Nanobody design against a general stress protein from Oxalobacteraceae

Target sequence, possibly one domain of the protein: MQDWTTFYEKISAIKFAMLVTHDADGLMEARPFTTQAAGRDGAVWFFTATDSEAVADIRQNPTVLLCYADSSEHRFISSSGTASLVQDRALMEELWKPAFKLFFPQGLDDPALTLLRVDILKADIWDSGKSKMEQMLTMAKAAVGIDIDKDDLGKHSVLKK

Starting nanobody, numbered sequentially rather than by an antibody scheme: QVQLVESGGGLVQAGGSLRLSCAASESLSSLSYMGWFRQAPGPEREFVATIRLSDGSTYYRNSVKGRFTISRDNAKNTVYLQMNNMKPEDTAVYYCAATKGKDYFGEFSPIYWGQGTQVTVSS

Folding the sequences together gives this model.
């Protein structure tokens, strides 16, 4: 399916997700998470803390929603999946940035540091269907009265596994 | 958005002391960590010290342990770096940093940075 590769490319380009979890009372809670890797081992990866509220929610109910938005590109993504905690030293070394010592001062040996793996089961993508350059060309054509294809104005795609 | 304003940088003789201050634009109770990084000539800022604001726990780069002390004043929304027995190797631009949580990293859950203050240690 052509769309899983492009899904990972798009969320990697956006980077920032709202991660939605279920709290202990059954309410949905959301907070921003930064995508550290998309598509590595067929999953989406994040750093987080083992003692965070998001991790507590995920341990209780691993079903999550990842929402990505880039309004300047007219691109919005809703993806649901299953979250799990992963200790993978090689991947942590690859993704680590020195500034993370502010809150993980022991670095990769910090006992609170963990990776969050999200396996995506379904994604909804609302998108112009064009690159930024192609969008600018489409708008330039419309401005001078050249006919444009309706599909050039936006698309909704659904991916399922 | 958290704004951070550093002060207290300057020139000091080797063996001398300086105290850096970092004032936050909001209550320290809304932040989880504050700390100091420094940048000598080169591409990367290196970690110096951090304080966990929930319980006051402090952590230091090994090369500054015993010489530098991070502390806070909640009433003034300010974190300090007391630098004693300074060495020429401590010469750098010092940046204050702050964050609201451990749950995420990056631009939308940023480490907030000050503008930096120059510290120069003459031998």
């Amino acid at each position: 399916m052509q769309d899983w590769t492009t899904f990972y490319e798009k969320i990697s380009a956006i980077k920032f997700a709202m991660l939605v979890t279920h709290d202990a009372d059954g309410l949905m809670e959301a907070r921003p998470f930064t995508t550290q890797a998309a598509g590595r081992d067929g999953a989406v990866w994040f750093f987080t803390a083992t003692d965070s509220e998001a991790v507590a929610d995920i341990r209780q109910n691993p079903t999550v929603l990842l929402c990505y938005a880039d309004s300047s590109e007219h691109r919005f993504i809703s993806s649901s999946g299953t979250a799990s905690l992963v200790q993978d030293r090689a991947l942590m070394e690859e993704l680590w940035k020195p500034a993370f010592k502010l809150f993980f001062p022991q670095g990769l040996d910090d006992p609170a540091l963990t990776l969050l793996r999200v396996d995506i089961l379904k994604a909804d993508i609302w998108d112009s269907g064009k690159s930024k350059m192609e969008q600018m060309l489409t708008m330039a054509k419309a401005a001078v009265g050249i006919d444009i294809d309706k599909d050039d104005l936006g698309k909704h795609s659904v991916l399922k596994k | 958005q958290v704004q951070l304003v550093e002060s207290g940088g300057g020139l000091v003789q080797a063996g001398g002391s300086l105290r850096l201050s970092c004032a936050a634009s909001e209550s320290l109770s809304s932040l989880s960590y504050m700390g100091w990084f420094r940048q000598a000539p080169g591409p990367e800022r290196e970690f110096v010290a951090t304080i966990r604001l929930s319980d006051g726990s402090t952590y230091y780069r090994n090369s500054v342990k015993g010489r530098f002390t991070i502390s806070r004043d909640n009433a003034k929304n300010t974190v300090y770096l007391q630098m004693n027995n300074m060495k020429p190797e401590d010469t750098a631009v010092y940046y204050c940093a702050a964050t609201k949580g451990k749950d995420y990293f990056g631009e939308f859950s940023p480490i907030y940075w000050g503008q930096g203050t120059q510290v120069t240690v003459s031998s």

All structures and effects on binding here are computational predictions, not measurements.

Round 1. Against the target, E107→D makes for an essentially unchanged binder in the prediction. In the binder's CDR3, E107 has no steady contact, whereas the shorter D107 lies against target K97 and forms a salt bridge with it. An exposed charge pair may gain little over leaving both partners in water. The starting design remains the reference.

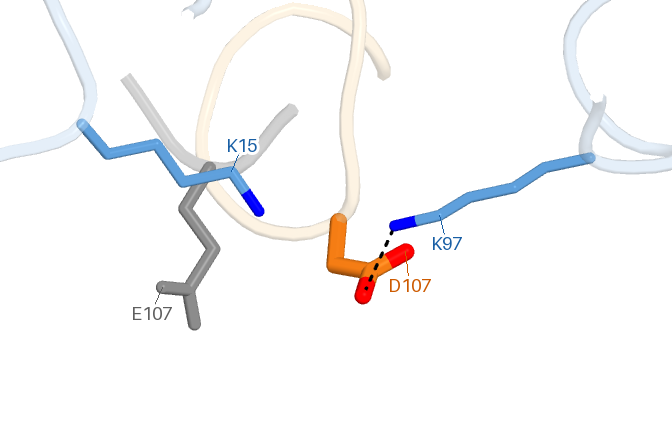
E107→D near target K15 and K97, old binder overlaid on the new pose, with the old side chain gray, the new one orange and target residues blue. The close-ups each come from a single predicted structure, whose polar contacts are dashed; the text counts only contacts that most of the models share.

Round 2. A97→G is likely, relative to the reference, detrimental to binding the target. Binder A97, at the base of CDR3, rests against L102 on a target helix, and with glycine there the complex cannot be modelled reliably. Losing the methyl group probably leaves a gap beside the leucine and may also loosen the loop's base. A97 stays.

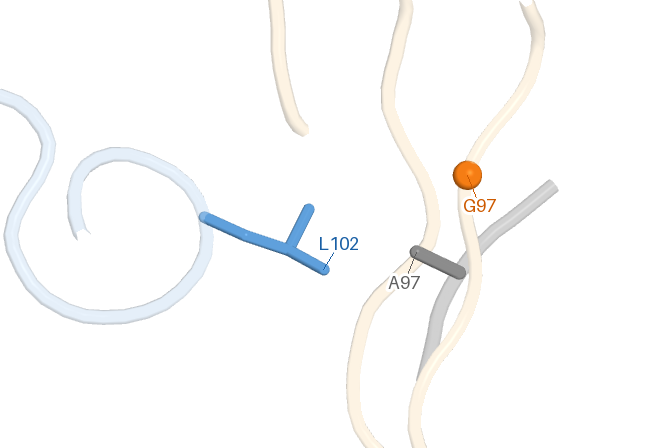
A97→G beside target L102.

Round 3. The affinity of the variant combining T50→R, Y59→L, A97→G and G106→D, set against the reference, is predicted to come out far behind. In the reference, CDR2 residue T50 hydrogen-bonds to the backbone of target L102 and contacts L102 and P105, while Y59 also leans on target P105. In CDR3, A97 meets target L102 and the G106 backbone hydrogen-bonds to target T34. The variant has no dependable pose. New charges on this largely nonpolar surface could be costly, but A97→G is already unfavorable alone and the blame cannot be divided. None of the changes is kept.

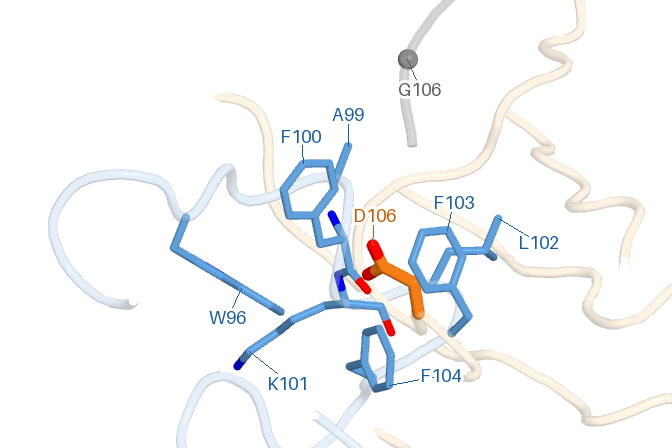
G106→D, with the variant overlaid on the earlier pose, near target W96 and A99 through F104.

Round 4. Here G35→W, K102→F, F105→R and F108→Y are examined together. Predicted binding to the target is greatly diminished by them. In the reference, CDR1 residue G35 just grazes target L102. From CDR3, K102 contacts target F104, F108 contacts target F16, and F105 sits in an aromatic cluster of target F47, F100, F103 and F104. No convincing complex emerges for the variant. Arginine seems a poor match for that cluster, and tryptophan may crowd target L102, though neither is tested alone. The reference stands.

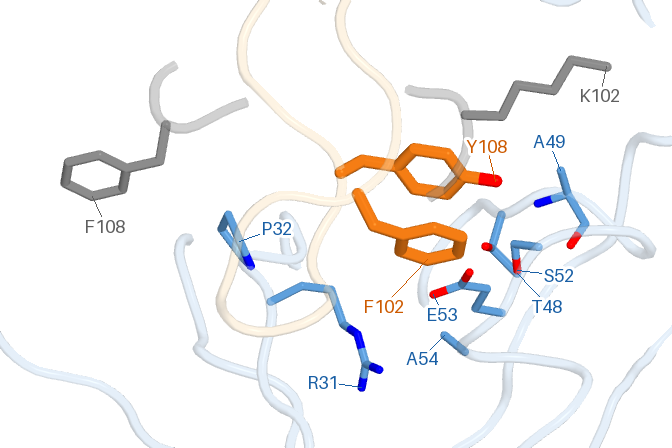
F108→Y and K102→F, overlaid on the earlier pose, near target R31, P32, T48, A49, S52, E53 and A54.

Round 5. The binder is altered by G35→E, D103→R, F105→I and G106→D. Its modelled grip on the target is thereby much loosened. Binder D103 has no steady contact to lose, but the other changes put an acid close to target L102, take the ring out of the aromatic cluster, and replace the glycine that bonds to target T34. Any of these might matter, and the variant's placement is too uncertain to tell them apart. All are dropped.

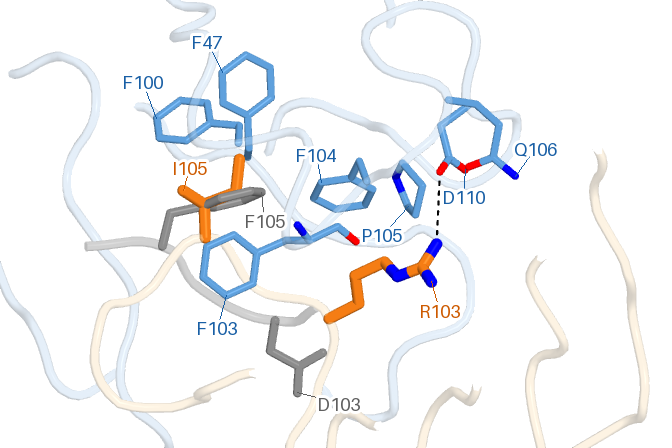
F105→I and D103→R near target F47, F100, F103, F104, P105, Q106 and D110.

Round 6. Introducing T50→I into the binder lowers its predicted affinity for the target. This CDR2 threonine both fits against target L102 and P105 and hydrogen-bonds to the L102 backbone. Isoleucine keeps the branched shape but is larger and has no hydroxyl, and it yields no trustworthy pose. The site appears to need a small polar group despite its nonpolar neighbors. T50 is retained.

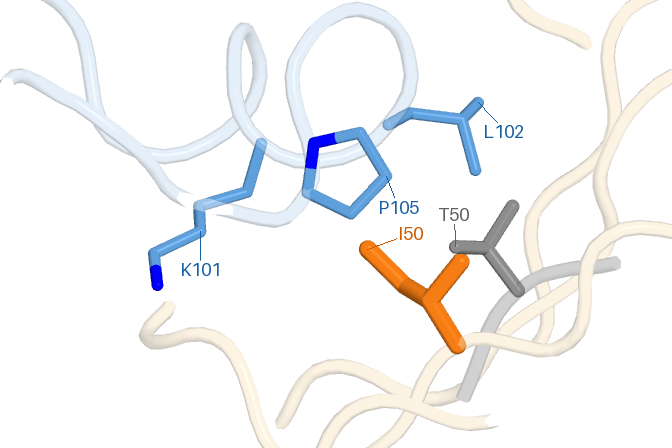
T50→I beside target K101, L102 and P105.

Round 7. Against the target, D103→L is predicted to make for a binder about as good as the reference. The CDR3 aspartate has no lasting contact, while the leucine reaches target F104. That extra nonpolar contact brings no evident benefit, perhaps because it lies at the edge of the interface. The change is not carried forward.

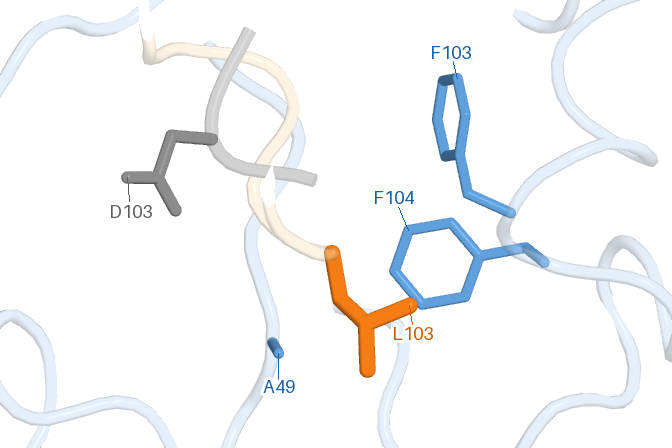
D103→L near target A49, F103 and F104, with the old binder overlaid on the new pose.

Round 8. Y59→L is likely, relative to the reference, highly detrimental to binding the target. The CDR2 tyrosine lies against P105 in a target loop, and with leucine the model finds no secure arrangement. Aromatic faces stack well on proline rings, and a shorter, branched side chain probably cannot supply the same surface. This change alone could also account for the loss in round 3. Y59 stays.

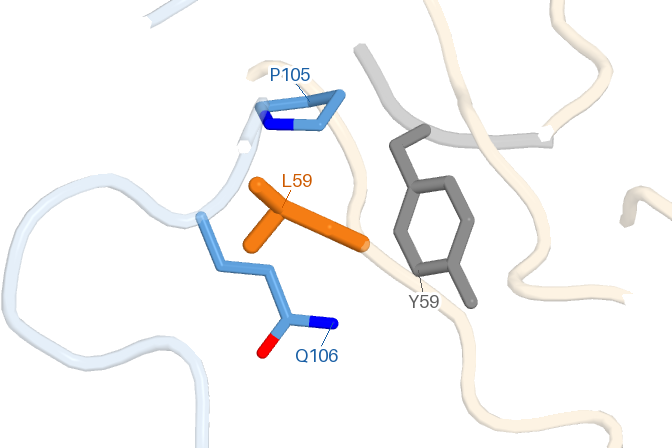
Y59→L beside target P105 and Q106.

Round 9. The computed affinity of the Y104→R variant, set against the reference, comes out ahead. In CDR3, Y104 contacts target P32, whereas R104 forms salt bridges with target D51 and D110. A long, positively charged side chain suits these acids, which plausibly explains the gain. The surrounding loop also resettles: binder F105 now contacts target A49, F103, F104 and A112, and binder G106 trades its bond to target T34 for a light touch on P32. This variant becomes the reference.

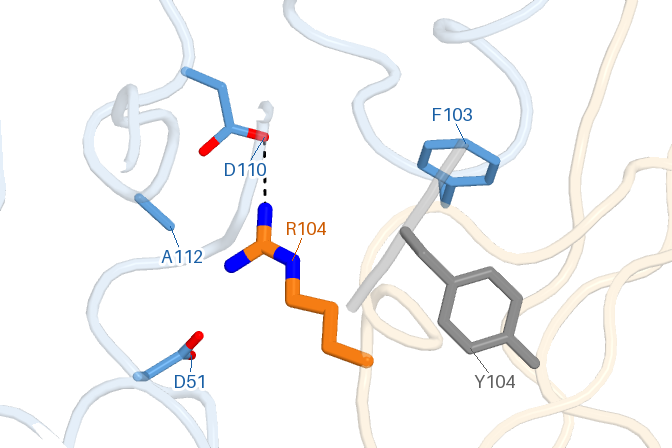
Y104→R near target D51, F103, D110 and A112, with the old binder overlaid on the new pose.

Round 10. Here T99→V is examined. Binding to the target is predicted to be largely unaffected by it. Threonine and valine are nearly the same shape, and at this CDR3 position both sit against target L102 and F103. The hydroxyl seems dispensable here, and replacing it with a methyl offers no clear advantage. The reference keeps T99.

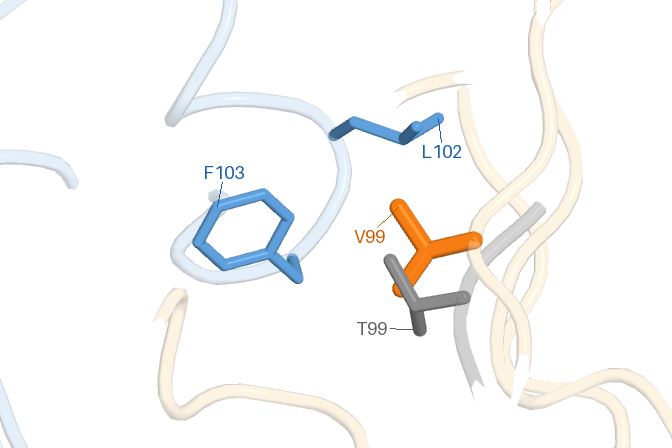
T99→V beside target L102 and F103.

Round 11. The binder is altered by R104→G, F105→L, G106→P and I111→Y, all in CDR3. Its predicted grip on the target is thereby greatly loosened. The set removes the arginine paired with target D51 and D110, shrinks the side chain against target F103 and F104, and restricts the backbone near target P32. It also enlarges binder I111, which fits against target A99, L102 and F103. With no credible pose for the variant, the individual effects remain unknown. The set is discarded.

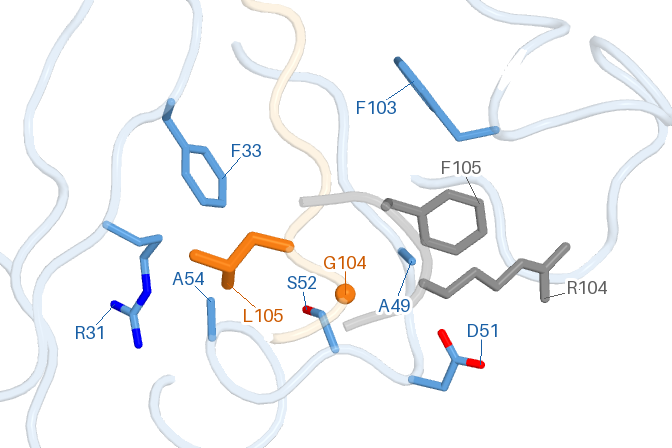
F105→L and R104→G, overlaid on the earlier pose, near target R31, F33, A49, D51, S52, A54 and F103.

Round 12. Introducing L28→I, F105→G, G106→S and E107→D into the binder raises its expected affinity for the target. Position 28, in CDR1, has no steady contact before or after. In CDR3, G105 gives up the phenylalanine's packing and only skims target F33, F47, T48, A49 and S52. Position 106 moves from grazing target P32 to contacting R31, and position 107 moves from target R31 and F33 to F103.

The loop has rearranged. Binder F108 now fills the cluster of target F47, F100, F103 and F104, reaches L113, and hydrogen-bonds through its backbone to T34. It thus takes over the roles that binder F105 and G106 had at the start, which may be why losing a ring is tolerated. Binder R104 also gains contact with target F104 and binder F47 with target P105, although binder D103 comes near the like-charged target E53. No single change can be credited, and the whole set enters the new reference.

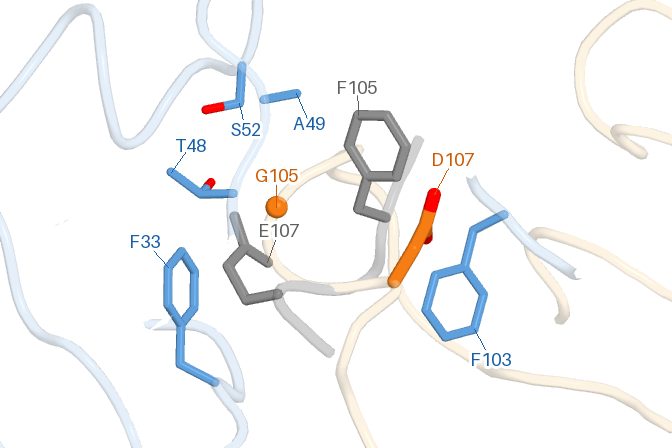
F105→G and E107→D near target F33, T48, A49, S52 and F103, with the old binder overlaid on the new pose.

Round 13. Against the target, S109→A makes for a binder with much the same predicted affinity. Both serine and alanine at this CDR3 position contact P32 on a target strand. In this arrangement of the loop a small side chain appears sufficient, with or without a hydroxyl. S109 stays in the reference.

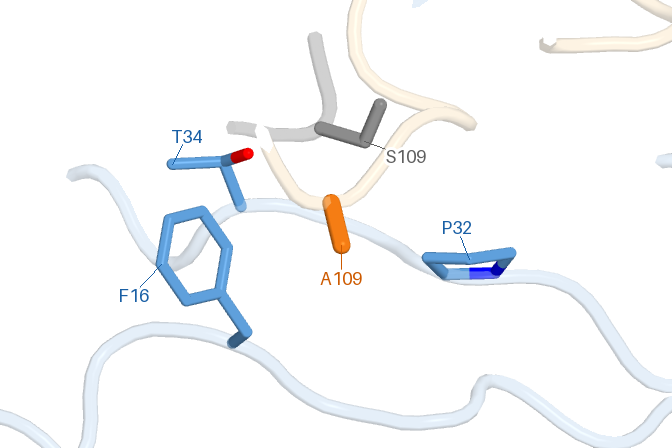
S109→A near target F16, P32 and T34.

Round 14. The combination of G35→N, T50→I, F108→L and P110→S is likely, relative to the reference, very detrimental to binding the target. It adds a polar side chain near target L102 and repeats the unfavorable change of round 6. It also removes the ring now occupying the aromatic cluster and the proline lying on target F16. The resulting complex is too uncertain to read. T50→I and F108→L are plausible causes, but this round isolates neither. Nothing is carried forward.

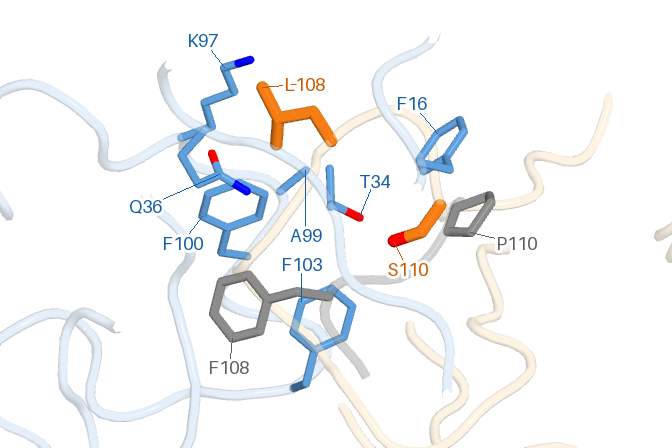
F108→L and P110→S, overlaid on the earlier pose, near target F16, T34, Q36, K97, A99, F100 and F103.

Round 15. The modelled affinity of the T99→G variant, set against the reference, comes out about even. Binder T99 lies against target L102 and F103, while glycine hardly reaches them. Together with the valine result, this suggests that the side chain adds little, unlike nearby binder A97, which also contacts target L102. T99 is left in place.

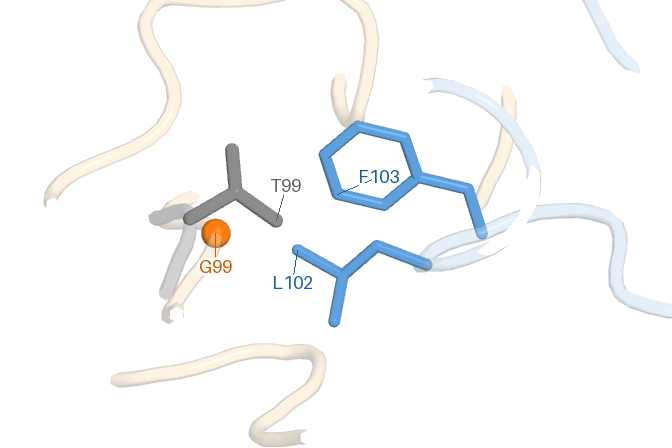
T99→G beside target L102 and F103.

Round 16. Here P110→S is examined alone. Predicted binding to the target is enhanced by it. Binder P110 contacts target F16, and S110 has no steady contact, so the benefit seems indirect. Binder S109 gains a hydrogen bond to the backbone of target P32, while binder R104 now lies against target F103 and hydrogen-bonds to its backbone. Binder D103 also loses its like-charge approach to target E53. These shifts come at the cost of the R104 salt bridge to target D51 and the contact between binder F47 and target P105. Removing the proline probably frees CDR3 to settle more closely, and the loss in round 14 more likely comes from the accompanying changes. This variant becomes the reference.

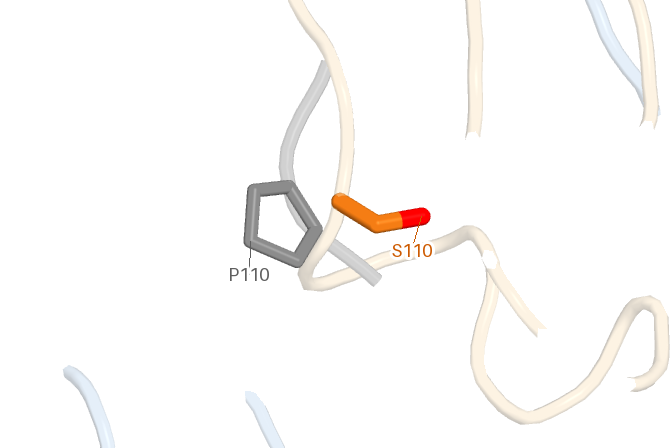
P110→S, with the old binder overlaid on the new pose and no target residue close enough to be drawn.

The best design overall carries L28→I, Y104→R, F105→G, G106→S, E107→D and P110→S. It is predicted to bind far better than the starting nanobody, with a confidently modelled interface.

Final sequence: QVQLVESGGGLVQAGGSLRLSCAASESISSLSYMGWFRQAPGPEREFVATIRLSDGSTYYRNSVKGRFTISRDNAKNTVYLQMNNMKPEDTAVYYCAATKGKDRGSDFSSIYWGQGTQVTVSS

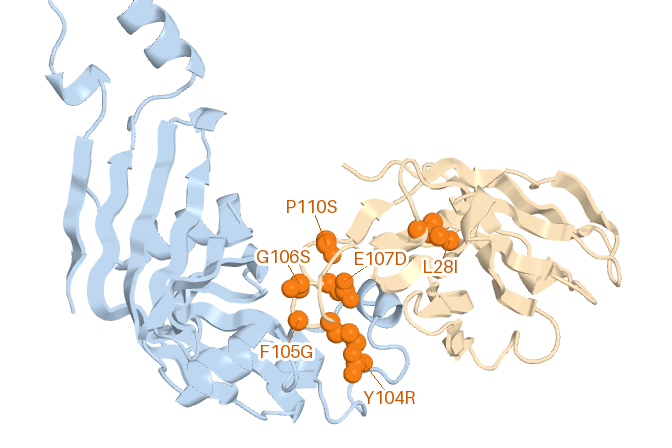
The whole final complex, with the target pale blue, the binder pale orange and side chains that differ from the start as orange spheres.

The predictions favor a binder that closely covers the target's nonpolar stretch from A99 to P105. Binder Y33, F37, A97, I111 and W113 contribute to that cover, though only A97 is tested alone. The clearest preferences are a methyl at binder 97 against target L102, a small hydrogen-bonding threonine at 50, and an aromatic ring at 59 against target P105. Binder position 99 accepts threonine, valine or glycine.

In CDR3, they favor a phenylalanine in the cluster of target F47, F100, F103 and F104, supplied first by binder position 105 and finally by 108. They also favor arginine at 104 paired with target D110, and serine rather than proline at 110. In the final model, binder F108 and S109 hydrogen-bond to the target strand at P32 and T34, and binder K102 forms a salt bridge with target E53.

The predictions argue against glycine at binder 97, isoleucine at 50 and leucine at 59. Larger residues at 35, aspartate or proline at 106, and leaving the aromatic cluster without a ring also look risky, though that evidence comes only from combined changes. An added contact alone, as in rounds 1 and 7, need not improve predicted binding.